# Designing a minibinder against Schistosoma dihydrofolate reductase

The target is dihydrofolate reductase from Schistosoma.

Target sequence: MEFFKSITTKAHPGLKNAVVMGRVTWESIPESFKPLKDRINIVVSSKLSHAPPCVQIVPNLNAAIDLLYNEEFSSIVDEVFIIGGHRLYEVS

Starting minibinder: NEEERERLKEELFEFRLEKLIEMESIVEQYSEEEADRFIKNAKRLFELFFEALSGNMSEEELEKEFKRLFPRPSSPIGLLYQFMLEFYREYLQ

This is the structural model for those sequences.
Amino acid sequence: MEFFKSITTKAHPGLKNAVVMGRVTWESIPESFKPLKDRINIVVSSKLSHAPPCVQIVPNLNAAIDLLYNEEFSSIVDEVFIIGGHRLYEVS
Amino acid sequence: NEEERERLKEELFEFRLEKLIEMESIVEQYSEEEADRFIKNAKRLFELFFEALSGNMSEEELEKEFKRLFPRPSSPIGLLYQFMLEFYREYLQ
Repeated sequence: MEFFKSITTKAHPGLKNAVVMGRVTWESIPESFKPLKDRINIVVSSKLSHAPPCVQIVPNLNAAIDLLYNEEFSSIVDEVFIIGGHRLYEVS
Repeated sequence: NEEERERLKEELFEFRLEKLIEMESIVEQYSEEEADRFIKNAKRLFELFFEALSGNMSEEELEKEFKRLFPRPSSPIGLLYQFMLEFYREYLQ
């Protein structure tokens, strides 16, 4: 059985993968597992006002995509795993 | 032992997270109240499966506990239960 952690964490050297989640998924995570280690955590929510350091909250999926194409993120992000299990092959 | 319990907890969490992400298109349409209820129930379901796997609860006992805790589960909770039951069956083989 291949685990979500192994798939979403495995990135080329020097890079990290991003995981984009909705509020329901994020808030369903036990506190001891937040944030997801070794991955860039992006949470899509218009309601959340607080997040741990290193977690990005964006109001919608388009904002998440815009954030990921920003030069600061596009230079460090390898693969993106977004809501519904879809994968973006490249951040460019 | 505690190391095995922590590893089980992590494995179960990772599987559940994967399934919750796959279900996001369903739950993102929820009202705030529906979302809060689903979040609470999904956490309770995680705890049920963790204890069942830790204590070697039989599948029959697990289903009895599920029905007691969730006598009228929402469709998404029922789906999550089925996913986690697949994990349970594989883990005990």

All structures here are predicted, and every verdict on binding is computed from them rather than measured.

## Helix 1 and the neighbouring face of helix 2

What happens with L17A, which shortens a helix 1 leucine lying against the target's F4, I29 and L36? The variant is a poorer predicted binder than the start. It cannot be placed reliably on the target, probably because alanine is too small to fill the space among those hydrophobic side chains.

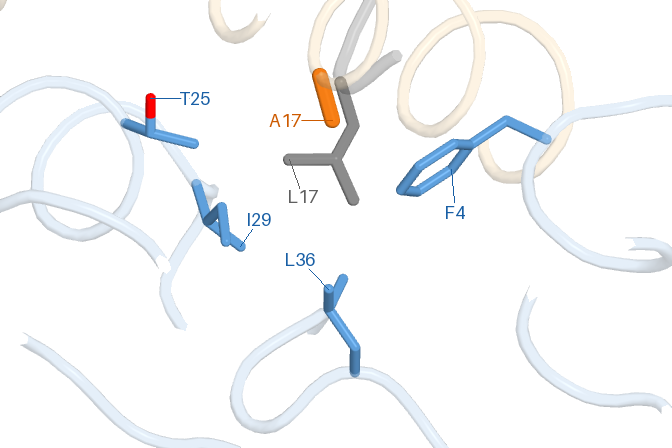
L17A beside target F4, T25, I29 and L36, with the old side chain gray, the new one orange and target residues blue. Each close-up shows one of several predicted models, with close polar atoms joined by dashes; only those that persist from model to model count as bonds in the text.

The binder's E28, also in helix 1, has no consistent partner on the target, so how does E28Y fare? It gives a poorer predicted binder, and the start remains the working design. The modelled binding position becomes uncertain, which the old residue's contacts do not explain.

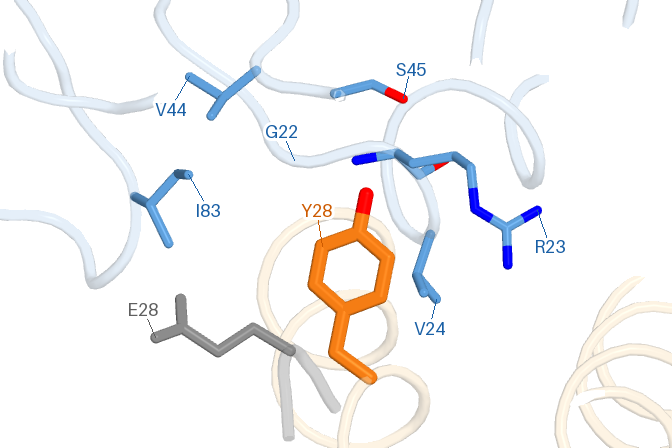
E28Y laid onto the earlier design's pose, near target G22, R23, V24, V44, S45 and I83.

What about F15Y + A35Q, where F15 in helix 1 has no regular contact and A35 in helix 2 only grazes target R23 and V24? The pair makes a far better predicted binder and becomes the working design. Y15 meets target M1, while Q35 hydrogen-bonds to target R23 and rests against V24. The binder's E18 gains a hydrogen bond to the backbone of target F4 and its F46 reaches target P30, though its E14 loses a bond to the backbone of target K5. Glutamine's reach and polar tip plausibly help, but this round cannot divide the credit.

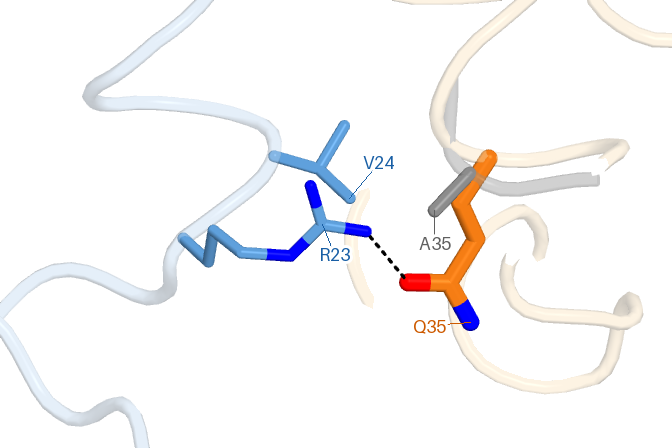
A35Q with target R23 and V24.

How does L17Q do, putting glutamine where leucine meets target F4, I29 and L36? This is a poorer predicted binder than the working design. Q17 merely brushes target T25, S28 and I29, and the binder's E18 loses its hold on target F4. Together with the alanine result, this suggests that position 17 needs both bulk and hydrophobic character.

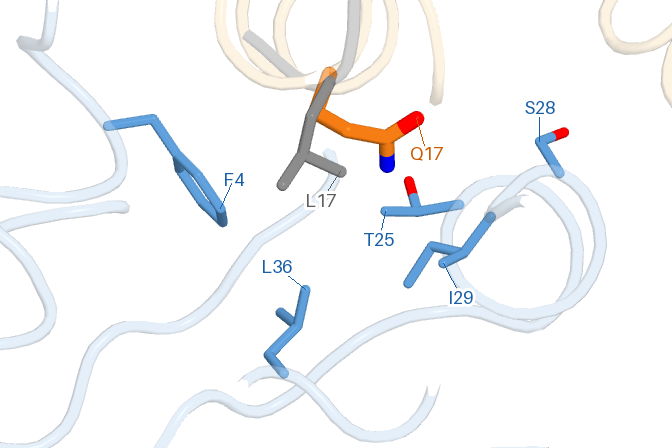
L17Q among target F4, T25, S28, I29 and L36.

In helix 2, A42 lightly touches target S28; what does A42V bring? Predicted binding is poorer. Valine sits more fully against S28, and the binder's F50 reaches target P30 and F33. However, the binder's R16 loses its hydrogen bond to the S28 backbone, and its K9 and Y15 part from target F33 and M1. The branched side chain may nudge the helices out of their earlier fit.

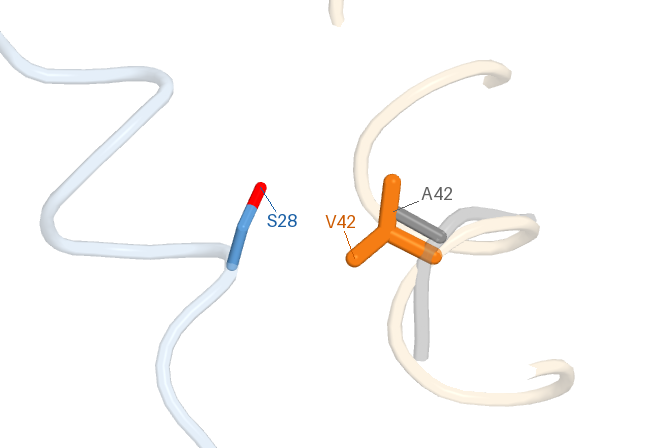
A42V next to target S28.

What follows from E14M, at a helix 1 glutamate that leans on target K5? The result is a poorer predicted binder. Methionine keeps that contact and adds target F4, while the binder's D36 loses a salt bridge to target K47. Giving up a negative charge beside a lysine may cost more than the added hydrophobic contact returns.

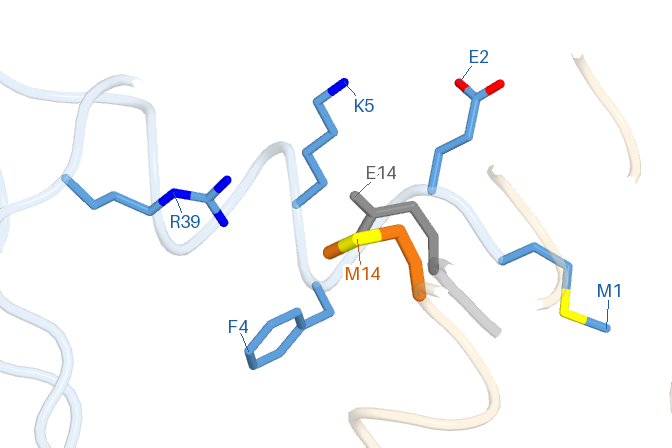
E14M with target M1, E2, F4, K5 and R39.

The binder's Y15 touches target M1, and its I21 nestles against target F4 and I83, so where does Y15F + I21R lead? It leads to a poorer predicted binder. F15 loses the M1 contact, and R21 trades isoleucine's hydrophobic contacts for a hydrogen bond to the backbone of target I82. A charge probably suits this nonpolar spot badly, although either substitution could contribute.

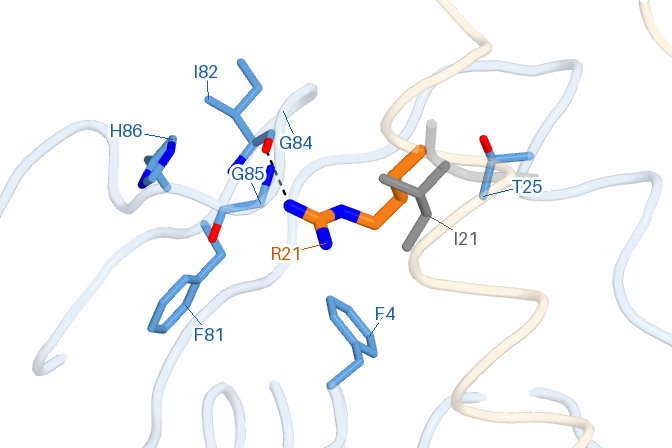
I21R among target F4, T25, F81, I82, G84, G85 and H86.

How does E28Y behave in the current working design, where the binder's E28 still lacks a regular partner? Here it is a far poorer predicted binder, again with no dependable placement on the target. Tyrosine's bulk or the lost charge could be responsible, but the contacts do not settle the matter.

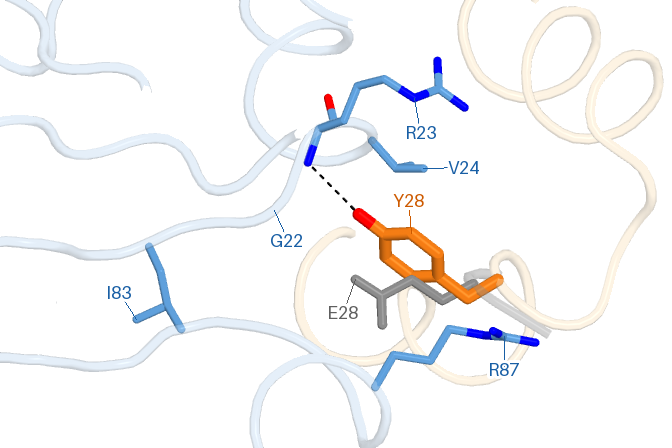
E28Y near target G22, R23, V24, I83 and R87.

## The phenylalanines of helix 2

Does F49V matter, given that the binder's F49 makes no lasting contact with the target? It yields a better predicted binder and joins the working design. Valine makes no lasting contact either, so the interface offers no explanation. A change in how the binder's own helices fit together is one possibility.

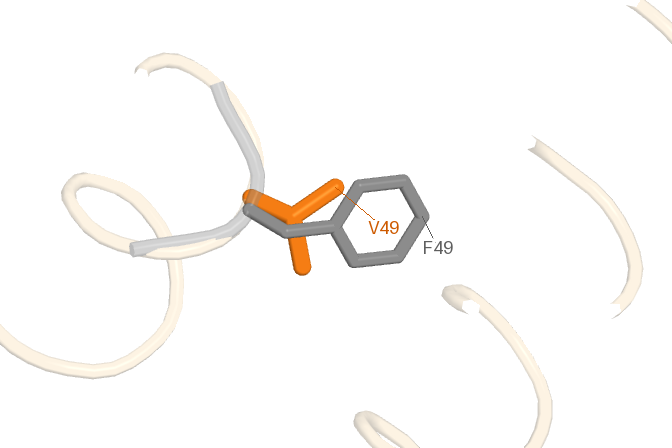
F49V, with no target residue close enough to be drawn.

One turn away, the binder's F46 rests on target P30; what does F46D do? The variant is a poorer predicted binder. Aspartate fails to engage the target, and the binder's L20 also parts from target S28. Aromatic rings stack well against proline, an interaction that a short, charged side chain presumably cannot replace.

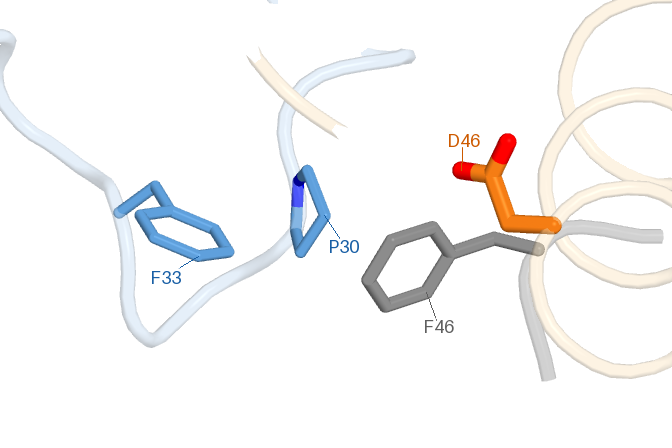
F46D with target P30 and F33.

## The target-facing side of helix 1

What does I21R do alone, with the binder's Y15 retained and only the isoleucine against target F4 and I83 replaced? A far poorer predicted binder results, with no trustworthy binding position. Arginine is therefore enough to harm this design, likely because a long, charged side chain is hard to accommodate among hydrophobic neighbours.

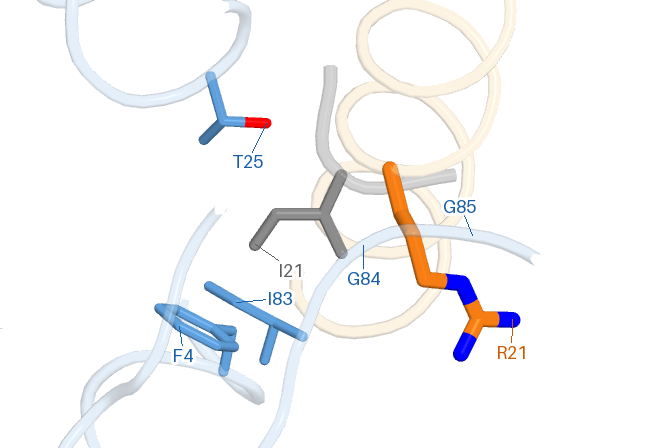
I21R laid onto the earlier design's pose, near target F4, T25, I83, G84 and G85.

And I21T + F46M, which replaces both the isoleucine on target F4 and I83 and the ring on target P30? This too is a far poorer predicted binder. T21 touches target T25 instead of the hydrophobic pair, and M46 only skims P30. Both sites seem to lose nonpolar contact, and their shares of the damage cannot be separated.

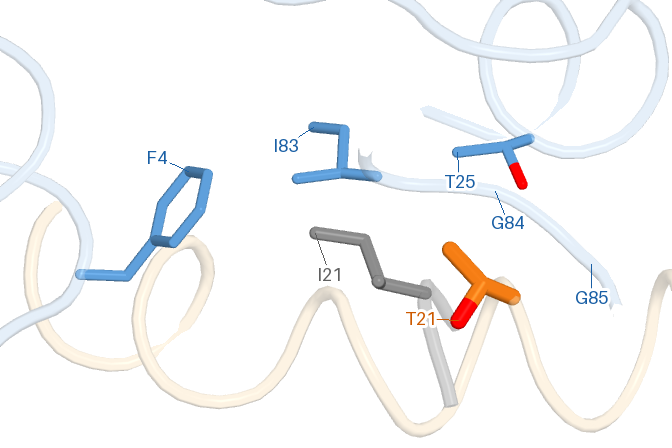
I21T with target F4, T25, I83, G84 and G85.

The binder's F13 spreads across target I29, P30, F33 and L36, so how does F13L compare? Leucine makes a poorer predicted binder. It holds P30 and F33 but no longer reaches I29 or L36. Being hydrophobic is apparently not enough here, since covering the patch seems to require the breadth of a ring.

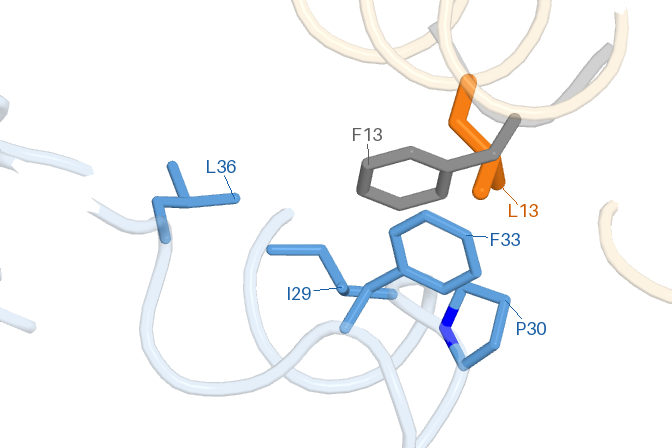
F13L against target I29, P30, F33 and L36.

What comes of E24V + I39M, when the binder's E24 hydrogen-bonds to target T25 and the G22 backbone, and its I39 in helix 2 lies against target V24 and E27? The pair is a far poorer predicted binder, and no reliable complex emerges. Valine's side chain cannot make glutamate's hydrogen bonds, which is a likely cause, though the methionine may also play a part.

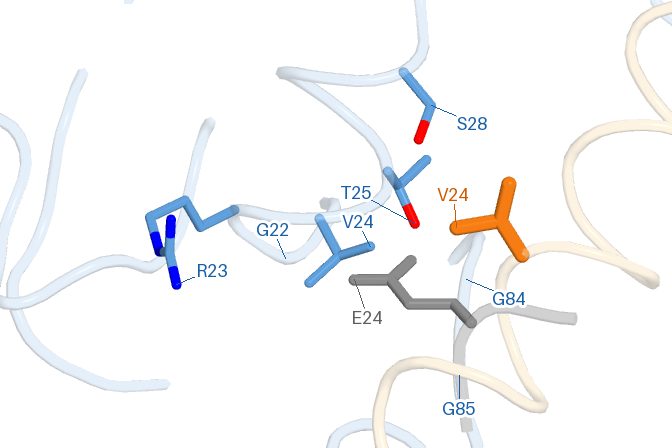
E24V near target G22, R23, V24, T25, S28, G84 and G85.

What if E24L alone replaces that glutamate at target G22 and T25? Again the predicted binder is far poorer. Leucine touches target T25 and S28 without the hydrogen bonds, and the whole binder shifts, pulling its F13 off target L36 and its L17 off target I29. The glutamate probably acts as a polar anchor that keeps the hydrophobic residues of helix 1 aligned with their partners.

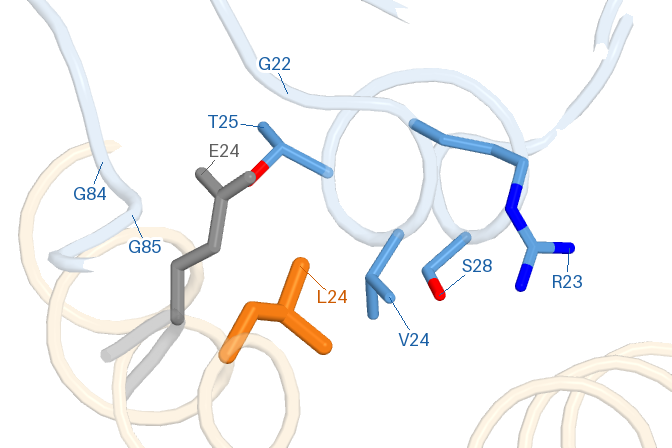
E24L near target G22, R23, V24, T25, S28, G84 and G85.

The binder's R16 hydrogen-bonds to the backbone of target S28; what is the effect of R16Y? It produces a better predicted binder and is carried forward. Tyrosine keeps the bond and adds contact with target P30, although the binder's E18 lets go of target F4. The gain likely comes from one side chain doing both jobs, with a hydroxyl for the backbone and a ring for the proline.

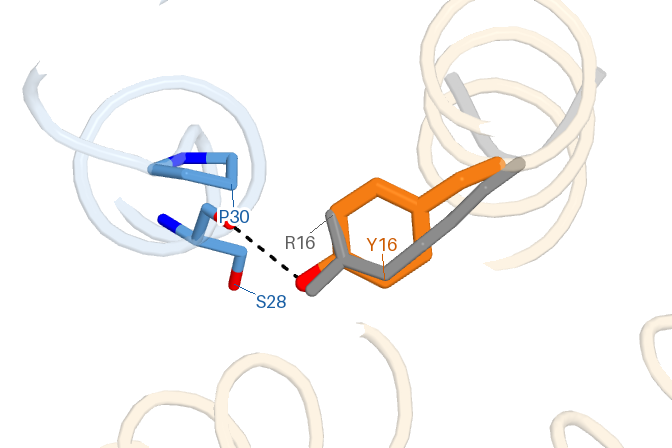
R16Y with target S28 and P30.

## Around the edges of the interface

What does E33A change, at a helix 2 glutamate with no regular target partner? It is about as good a predicted binder as the working design, and is not kept. Alanine also stays clear of the target, which suggests that this position contributes little to the interface.

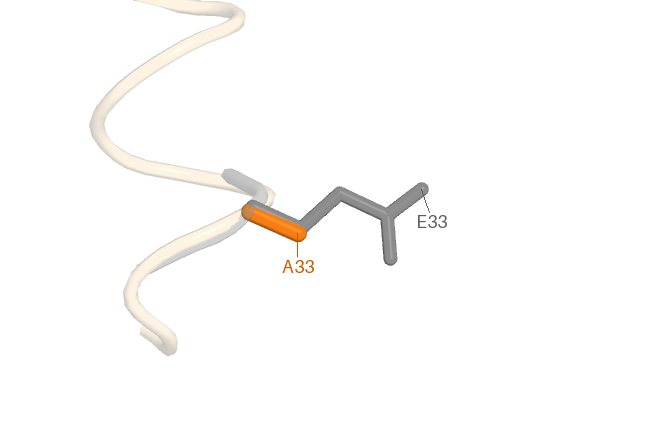
E33A, with no target residue near enough to be shown.

How about E18M + A52S, where the binder's E18 now just grazes target M1 and its A52 has no consistent contact? Predicted binding is essentially unchanged, and the working design stays as it is. M18 settles against target F4, S52 finds no partner, and the binder's E14 regains its bond to the backbone of target K5. Added contacts evidently need not improve a design, although the two substitutions could also offset each other.

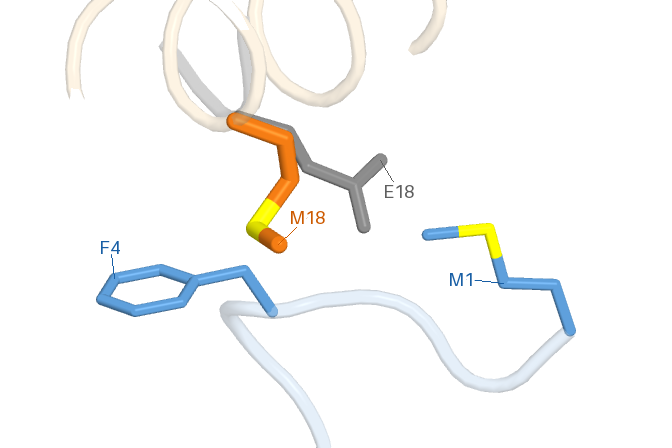
E18M with target M1 and F4.

The binder's F46 now lies against both target P30 and F33, so what happens with F46L? This is a poorer predicted binder. Leucine keeps P30 but loses F33, and the binder's Y16 also slips off P30. As with aspartate, the likely problem is the loss of a broad aromatic surface.

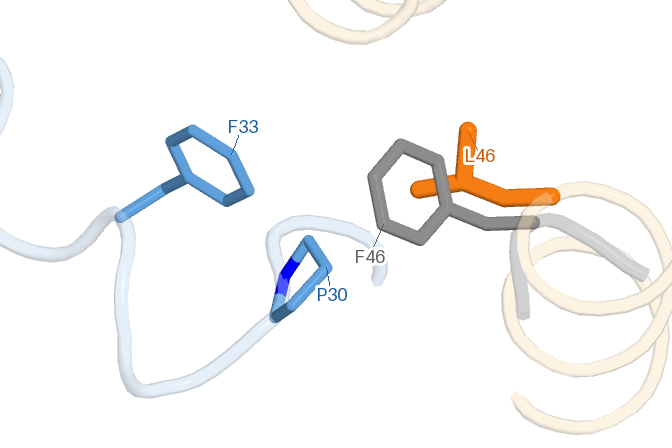
F46L with target P30 and F33.

## The interface as a whole

The best design carries F15Y + R16Y + A35Q + F49V. It is a far better predicted binder than the start, and its interface is modelled with confidence.

Final sequence: NEEERERLKEELFEYYLEKLIEMESIVEQYSEEEQDRFIKNAKRLFELVFEALSGNMSEEELEKEFKRLFPRPSSPIGLLYQFMLEFYREYLQ

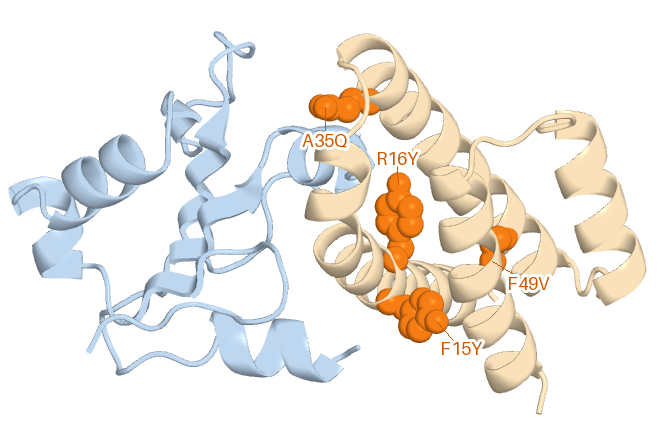
The final complex, with the target pale blue, the binder pale orange and the side chains that differ from the start as orange spheres.

The predictions favor a hydrophobic stripe along helix 1: an aromatic F13 over target I29, P30, F33 and L36, with L17 against target F4, I29 and L36, and I21 against target F4 and I83. They also favor rings around target P30, supplied by the binder's F46 and Y16, the latter also bonding to the backbone of target S28.

Polar side chains appear to position that stripe. The binder's E24 hydrogen-bonds to target G22 and T25, and its E14 is preferred over methionine beside target K5. On helix 2, Q35 and D36 engage target R23, E32 and D36 pair with target K47, and F38 and I39 cover target V24, though none of these helix 2 positions is tested alone. The binder's Y15 arrives together with Q35 and is not among the final contacts, so its own value is uncertain.

The predictions argue against shrinking the stripe or making it polar, replacing the binder's E24 with a hydrophobic residue, and removing the ring at position 46. They also disfavor valine at 42 and tyrosine at 28, while preferring valine to phenylalanine at 49, so even binder positions without a regular target contact deserve care.